Side-chain substitutions in a minibinder for a YiiX/YebB-like hydrolase

The target is a YiiX/YebB-like N1pC/P60 family cysteine hydrolase from Prolixibacteraceae.

Target sequence: MQKLKIIIMLFLVIGGTACPAQQPEVRLQPGDLLFRGAATGNLSEAIDKVTQTETETHFSHVGLVEHVDGSVFVLHADPKGGTCRVLLQEFLQPEKDSVEVVAYRLKAEWQNAIPEALGRARDMLGKPYNFSYILSDTAHYCSEFVHRAFVADSVFQLNPMTFKDPETGDFFPTWVDYYQKLELDIPEGLSGCNPNGMAASDKLERLGQVQ

Starting binder sequence: MTLKEVIEKAFDLILDYELAKQRGDEDAEEKMEKYEKEYNEVLEDLKEFVSEEETEFFENHEWDDFNAYMGMG

The predicted pose of the binder on its target:
């Protein structure tokens, strides 16, 4: 199924007439951030309607671009591989029809942070995924891995986490059950980050959808 | 069951699956197989609320869908 879609995209070059509007391809550079989330659809809208938190973007994952020997890789923290390096094509998840990936770039005055951030990200590979979201030196979650990569230049900020319904002031039952299974107290008020908050940083410019 | 309850049950099983995998106890593979079976049953319940095409979307967005629902990651 997914291989056929790749083949179809290759056919678009030959036509010689006005093709469907093609967006300019985003040319990824080292230090670019790729934010991943579900594309708009009925299920995504249904999730939005039943959630008690709303944001302008619906990113659930983020990775850091690097180039190695002419290939584009992504450094990220993911449950499958922990903190790992994957090929761009693997990060894009082409077998999943409804995945959106959007590229962001640091504004020029922050780009000096990139070489050290890439070095720190490489030094943090091989660690397990952090399901607790409590800051740790030995396990990482996706936005925290990127935050920690850029920590020397204070590029991104942490904020107090909340697990509470803003309408009731009570903890969401789903979070109560989550932390019971982890055998941890809910880390209310502890520092953390998330992909949507990171994408909203004024240090980033949105480049566009990656295809 | 409501759509919200079905979605929350699905995410509860995803967490159980991932924790069993990470902990790596002797019975981890047995637990993961059990949770995967239960998850597929929950996806059948989801069809009461969404199309089969939309159900396939949910099947392909395991942890990312949880993070989107919970506002974390």
């Amino acid at each position: 199924m997914q291989k056929l879609k790749i083949i179809i995209m290759l056919f678009l070059v030959i036509g010689g007439t006005a093709c469907p509007a093609q967006q300019p391809e985003v040319r990824l550079q080292p230090g670019d951030l790729l934010f991943r989330g579900a594309a708009t659809g009925n299920l995504s809208e249904a999730i939005d309607k039943v959630t008690q938190t709303e944001t302008e973007t619906h990113f659930s994952h983020v990775g850091l671009v690097e180039h190695v020997d002419g290939s584009v890789f992504v450094l990220h923290a993911d449950p499958k591989g922990g903190t790992c390096r994957v090929l761009l094509q693997e990060f894009l998840q082409p077998e999943k029809d409804s995945v959106e990936v959007v590229a962001y770039r640091l504004k020029a005055e922050w780009q000096n942070a990139i070489p050290e951030a890439l070095g720190r990200a490489r030094d943090m590979l091989g660690k397990p995924y952090n399901f607790s979201y409590i800051l740790s030196d030995t396990a990482h979650y996706c936005s925290e891995f990127v935050h920690r990569a850029f920590v020397a230049d204070s590029v991104f900020q942490l904020n107090p986490m909340t697990f509470k319904d803003p309408e009731t002031g009570d903890f969401f039952p789903t979070w109560v059950d989550y932390y019971q299974k982890l055998e941890l107290d809910i880390p209310e008020g502890l520092s953390g980050c998330n992909p949507n908050g990171m994408a909203a940083s004024d240090k980033l410019e949105r480049l566009g959808q990656v295809q | 069951m409501t759509l919200k309850e079905v979605i929350e049950k699905a995410f509860d099983l995803i967490l159980d699956y991932e924790l069993a995998k990470q902990r790596g106890d002797e019975d981890a593979e047995e637990k993961m197989e059990k949770y995967e079976k239960e998850y597929n049953e929950v996806l059948e319940d989801l069809k009461e609320f969404v199309s089969e095409e939309e159900t396939e979307f949910f099947e392909n967005h395991e942890w990312d869908d949880f993070n989107a629902y919970m506002g974390m990651g």

All structures here are computed models of the binder with its target, and all outcomes are predictions drawn from them, not measurements.

Problem 1. With the starting binder as the template, what does V6I do? Solution. The design ranks about level, so the template stays. Neither valine nor the larger isoleucine keeps steady contact with the target from this helix 1 position, which probably explains the indifference.

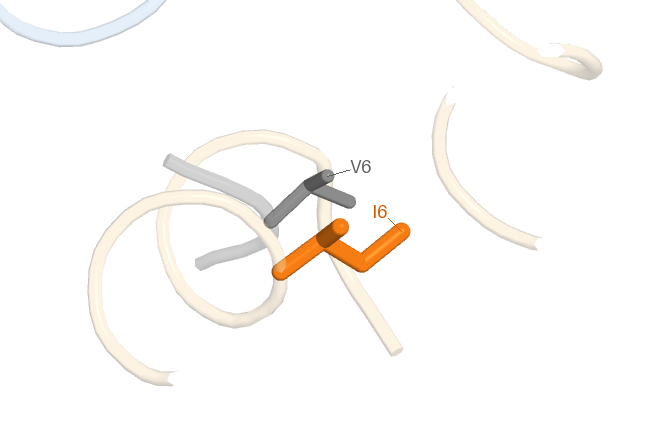
V6I, with the old side chain gray and the new one orange; target residues, blue in close-ups, are too distant to appear. In every panel, a dashed line is a polar contact in that particular model; the text goes by what most predictions agree on, which may be fewer bonds.

Problem 2. How does E54L, in binder helix 3, fare? Solution. It scores far below the template. Glutamate lies against target N42, whereas the leucine design cannot be placed reliably. A polar or acidic group may be needed beside that amide.

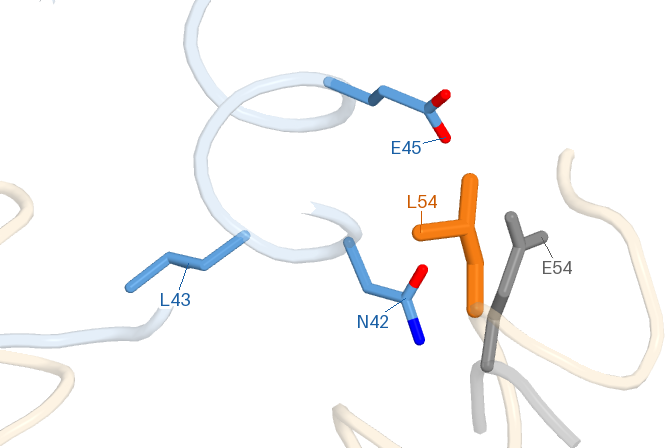
E54L beside target N42, L43 and E45.

Problem 3. What follows from G73A at the binder's C-terminus? Solution. The ranking hardly moves, and the template stays. Glycine's backbone hydrogen bonds to target C142 and S143 give way to alanine contacts with target N194 and P195, suggesting that those bonds are dispensable.

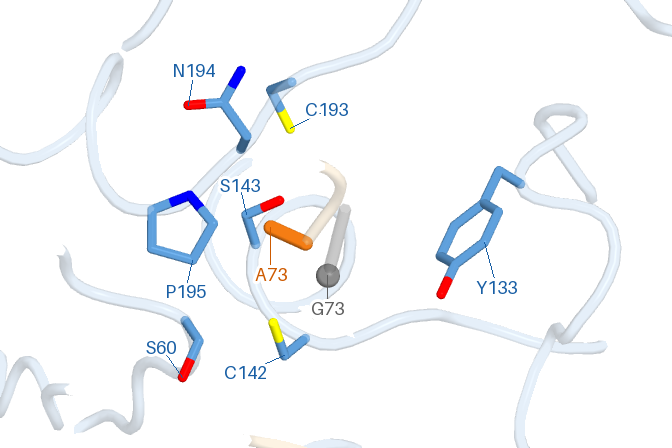
G73A among target residues including C142, S143, N194 and P195.

Problem 4. Does W63V in helix 3 alter the ranking? Solution. Not appreciably, and tryptophan stays. It touches target P79, Y129, F131 and Y178 and hydrogen-bonds to Y129, while valine keeps only F131. The binder shifts, and new contacts, such as its L3 with target A46, may compensate.

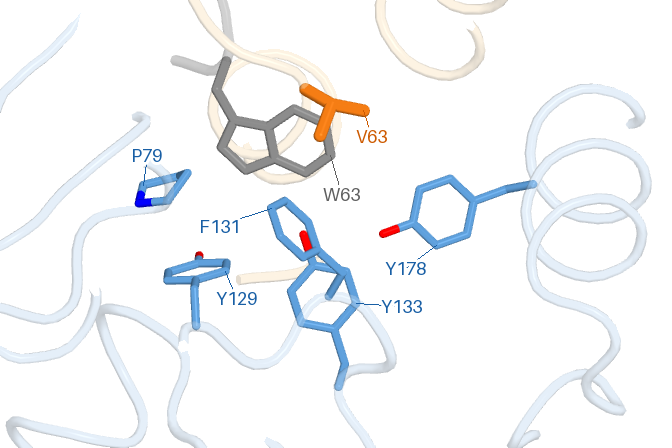
W63V with target P79, Y129, F131, Y133 and Y178.

Problem 5. Where does K4A+L15G+E54N rank? Solution. Far lower than the template. The original residues meet target V50, Y178 and N42 respectively, and the new design has no dependable placement. Glycine may weaken helix 1, and position 54 again loses its charge, but the effects cannot be separated.

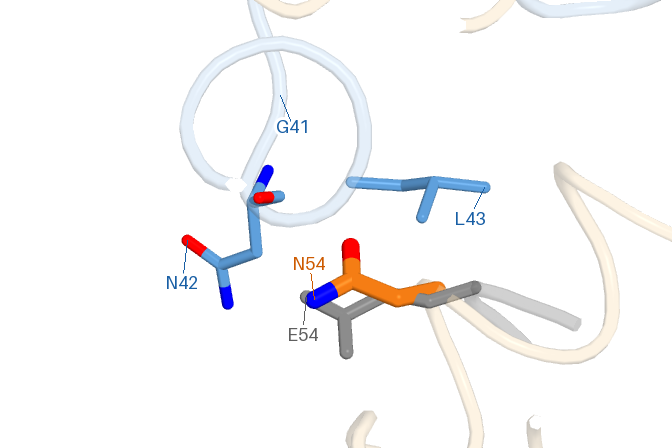
E54N, laid onto the earlier design's pose, near target G41, N42 and L43.

Problem 6. What is the effect of A68Q in helix 3? Solution. It roughly ties with the template, which is kept. Alanine only grazes target S60, while glutamine rests against target A38 and S60 and hydrogen-bonds to the A38 backbone. The cost of taking an amide out of water may cancel the benefit.

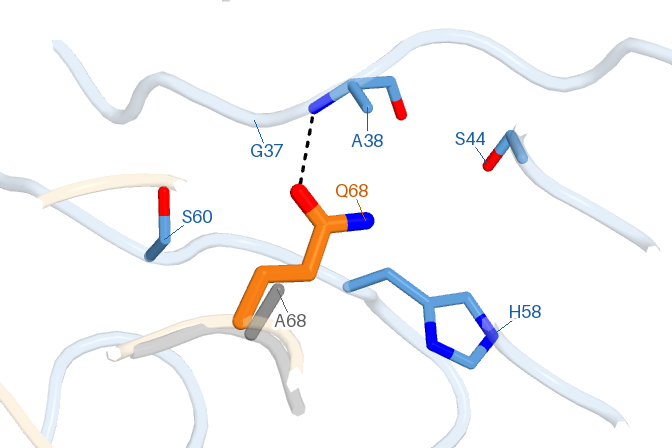
A68Q near target residues including G37, A38 and S60.

Problem 7. How does D64S in helix 3 compare? Solution. It scores about the same, and aspartate stays. A salt bridge to target R36 and a backbone hydrogen bond to target S60 disappear as the binder shifts and serine meets target P79. The charge pair therefore seems replaceable.

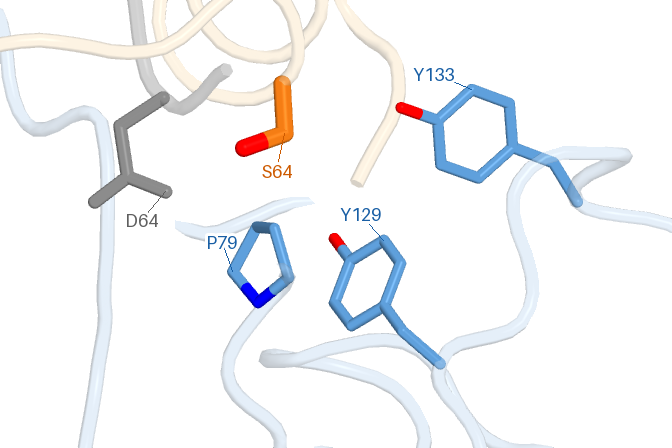
D64S, with the old binder laid onto the new pose, near target P79, Y129 and Y133.

Problem 8. What happens with F57V in helix 3? Solution. It brings a predicted gain and becomes the template. Phenylalanine contacts target A38, L43 and S98; valine just brushes target A39 and S98. The smaller side chain may let other residues settle, since binder L3, F58 and H61 gain contacts with target A46, I47 and A39 respectively.

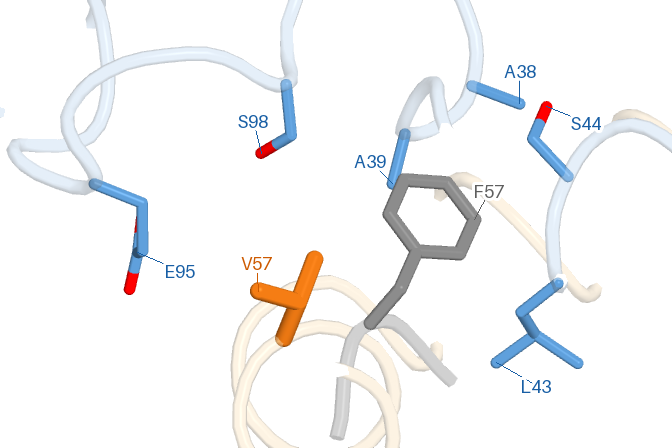
F57V with target residues including A38, A39, L43 and S98.

Problem 9. How does E62D in helix 3 perform? Solution. It comes out behind in the prediction and is dropped. Glutamate touches target M1 and hydrogen-bonds to its backbone, whereas the shorter aspartate pairs with target K96. Binder F58 and H61 lose their newly gained contacts, which may outweigh the salt bridge.

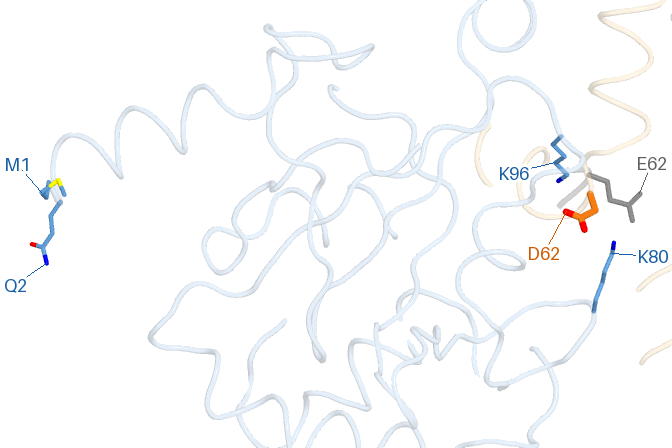
E62D with target M1, Q2, K80 and K96.

Problem 10. What does V6T+V42A+H61N yield? Solution. A large predicted gain, making this design the template. Binder positions 6 and 42, in helices 1 and 2, have no steady target contact before or after. In helix 3, histidine touches target A39, Q93 and V99 and hydrogen-bonds to Q93, while asparagine only skims target A38, A39 and V99. Binder L19 gains target F131, and binder W63 gains target K80. Less bulk at 61 may help, but no single substitution can be credited.

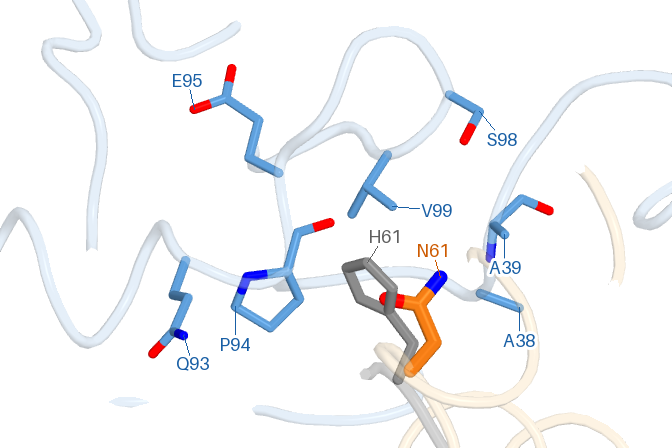
H61N among target residues including A38, A39, Q93 and V99.

Problem 11. Does L15I in helix 1 matter? Solution. Yes, it ranks far lower, and leucine stays. Leucine reaches target F131, Y178 and K181; isoleucine misses F131. Binder L19 also loses that ring, and binder R23 loses its hydrogen bond to the target K181 backbone. Branching nearer the backbone probably fits this largely nonpolar patch less well.

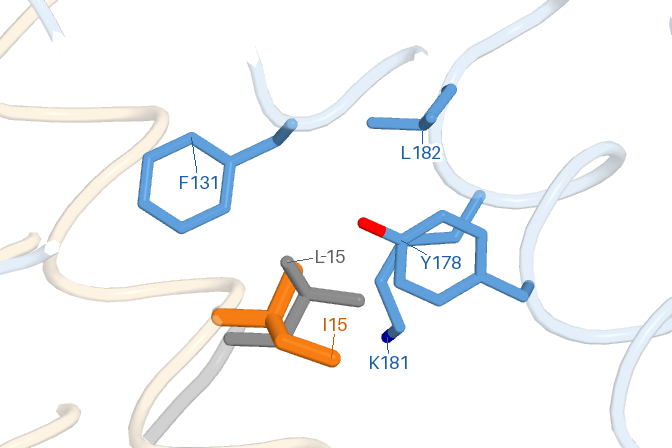
L15I facing target F131, Y178, K181 and L182.

Problem 12. Where does N67H in helix 3 place the design? Solution. It scores above the template and replaces it. Asparagine makes only glancing contact with target S60, Y129 and Y133, whereas histidine hydrogen-bonds to Y133. The ring's longer reach toward the tyrosine hydroxyl plausibly explains the gain, although binder L15 loses target F131.

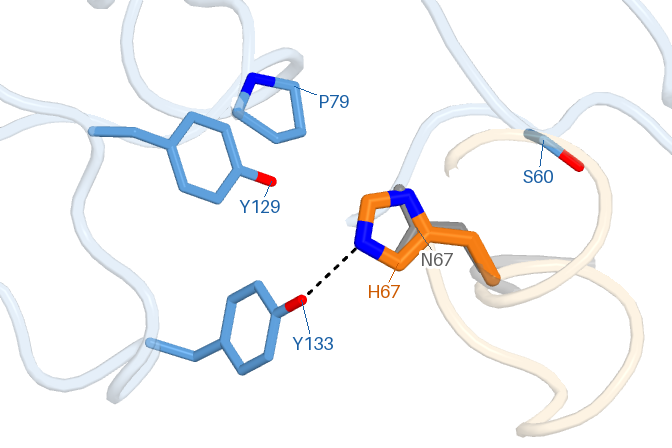
N67H with target S60, P79, Y129 and Y133.

Problem 13. What comes of V57K+D64Q+A68Y in helix 3? Solution. A large predicted loss, so the template stands. Lysine turns valine's contact with target D97 into a salt bridge. Glutamine trades the salt bridge to target R36 for hydrogen bonds to target R36, G37 and S60, and tyrosine leans on target A38 and I47 where alanine made little contact. Binder L3 and I7, however, both leave target L43. That lost nonpolar contact may outweigh the additions, though no one substitution can be blamed.

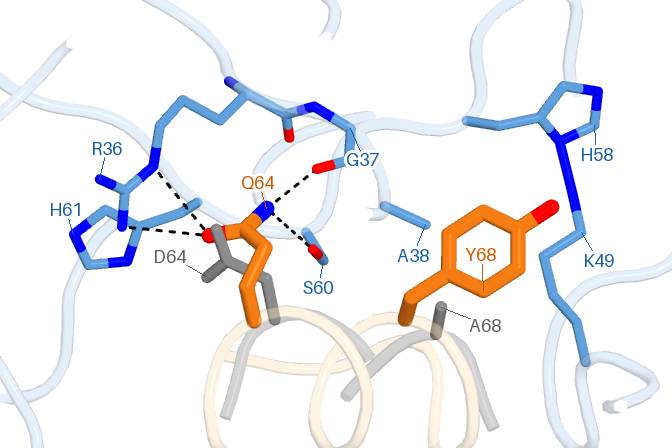
D64Q and A68Y near target residues including R36, G37, A38 and S60.

Problem 14. How does N61V fare? Solution. It falls far behind in the prediction and is discarded. In the template, asparagine touches target A39 and hydrogen-bonds to target D97. Valine cannot make that bond and meets target L43 instead, in a shifted pose that takes binder L3 and I7 off that leucine. A small polar residue seems to suit this position better.

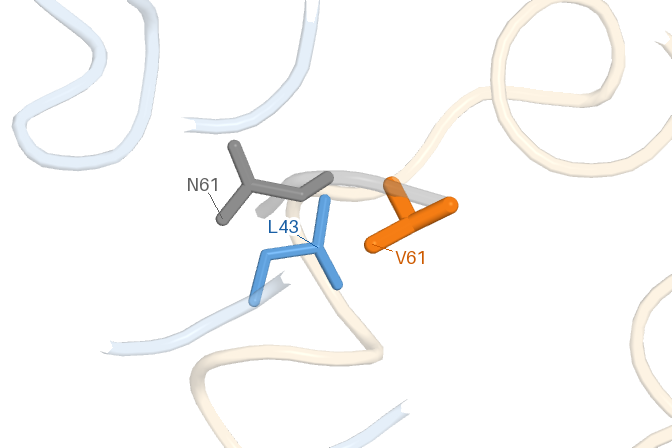
N61V beside target L43, with the old binder laid onto the new pose.

Problem 15. What does I7Y in helix 1 do? Solution. The design scores far below the template, which is retained. Isoleucine touches only target L43; tyrosine adds target A46 and I47 and a hydrogen bond to target N42. Binder L3 and F58 lose target L43, so the ring may be crowding out its neighbors.

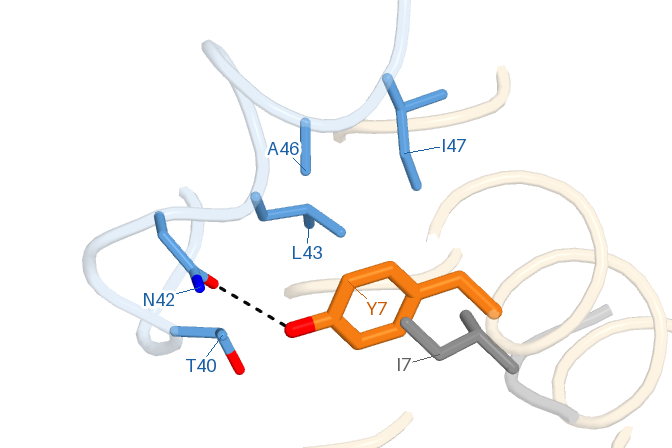
I7Y with target T40, N42, L43, A46 and I47.

Problem 16. How does G71Y in the binder's tail compare? Solution. It ranks far lower, and glycine stays. Glycine lightly brushes target T51, while tyrosine lies against target H58. The binder shifts, and its L3 and I7 again leave target L43. The tail may need glycine's small size or flexibility.

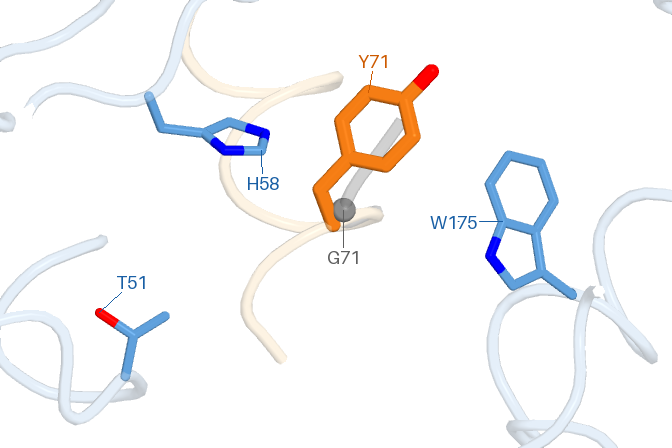
G71Y with target T51, H58 and W175.

Problem 17. What is the effect of D12G in helix 1? Solution. The prediction is essentially unchanged, and the template stays. Aspartate rests against target K181, which glycine scarcely reaches. That contact seems expendable, or is offset as binder E8 and L15 gain target T174 and F131 respectively.

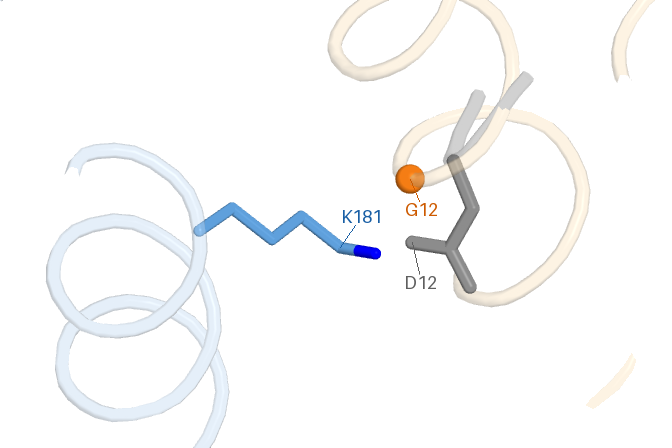
D12G next to target K181.

The best design comes from Problem 12. It carries V6T+V42A+F57V+H61N+N67H and ranks far higher than the start, with a confidently predicted interface.

Final binder sequence: MTLKETIEKAFDLILDYELAKQRGDEDAEEKMEKYEKEYNEALEDLKEFVSEEETEVFENNEWDDFHAYMGMG

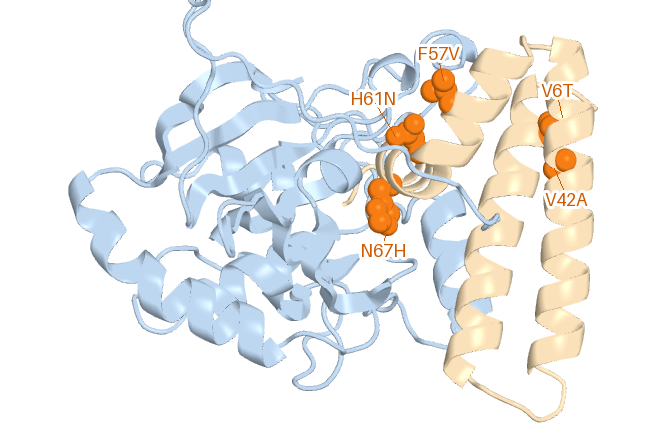
The whole final complex, with the target pale blue, the binder pale orange and side chains that differ from the start as orange spheres.

The predictions favor a binder that covers two largely nonpolar patches. Binder L3, I7, V50 and F58 gather around target L43, while binder L15 and L19 together cover target F131, Y178, K181 and L182. Leucine is preferred to isoleucine at 15, and isoleucine to tyrosine at 7. Several large predicted losses share a disturbed cluster around target L43, even when new contacts form.

Along binder helix 3, the favored residues are glutamate at 54 beside target N42, a compact valine at 57, glutamate rather than aspartate at 62, and histidine at 67 to reach target Y133. Position 61 appears to suit a small polar side chain that can hydrogen-bond to target D97. The single substitutions tried at binder positions 6, 12, 63, 64, 68 and 73 make little difference.

The predictions argue against tyrosine at binder positions 7 and 71, and against nonpolar replacements such as leucine at 54 or valine at 61. They also give no reason to add hydrogen bonds or salt bridges at the expense of the existing nonpolar fit.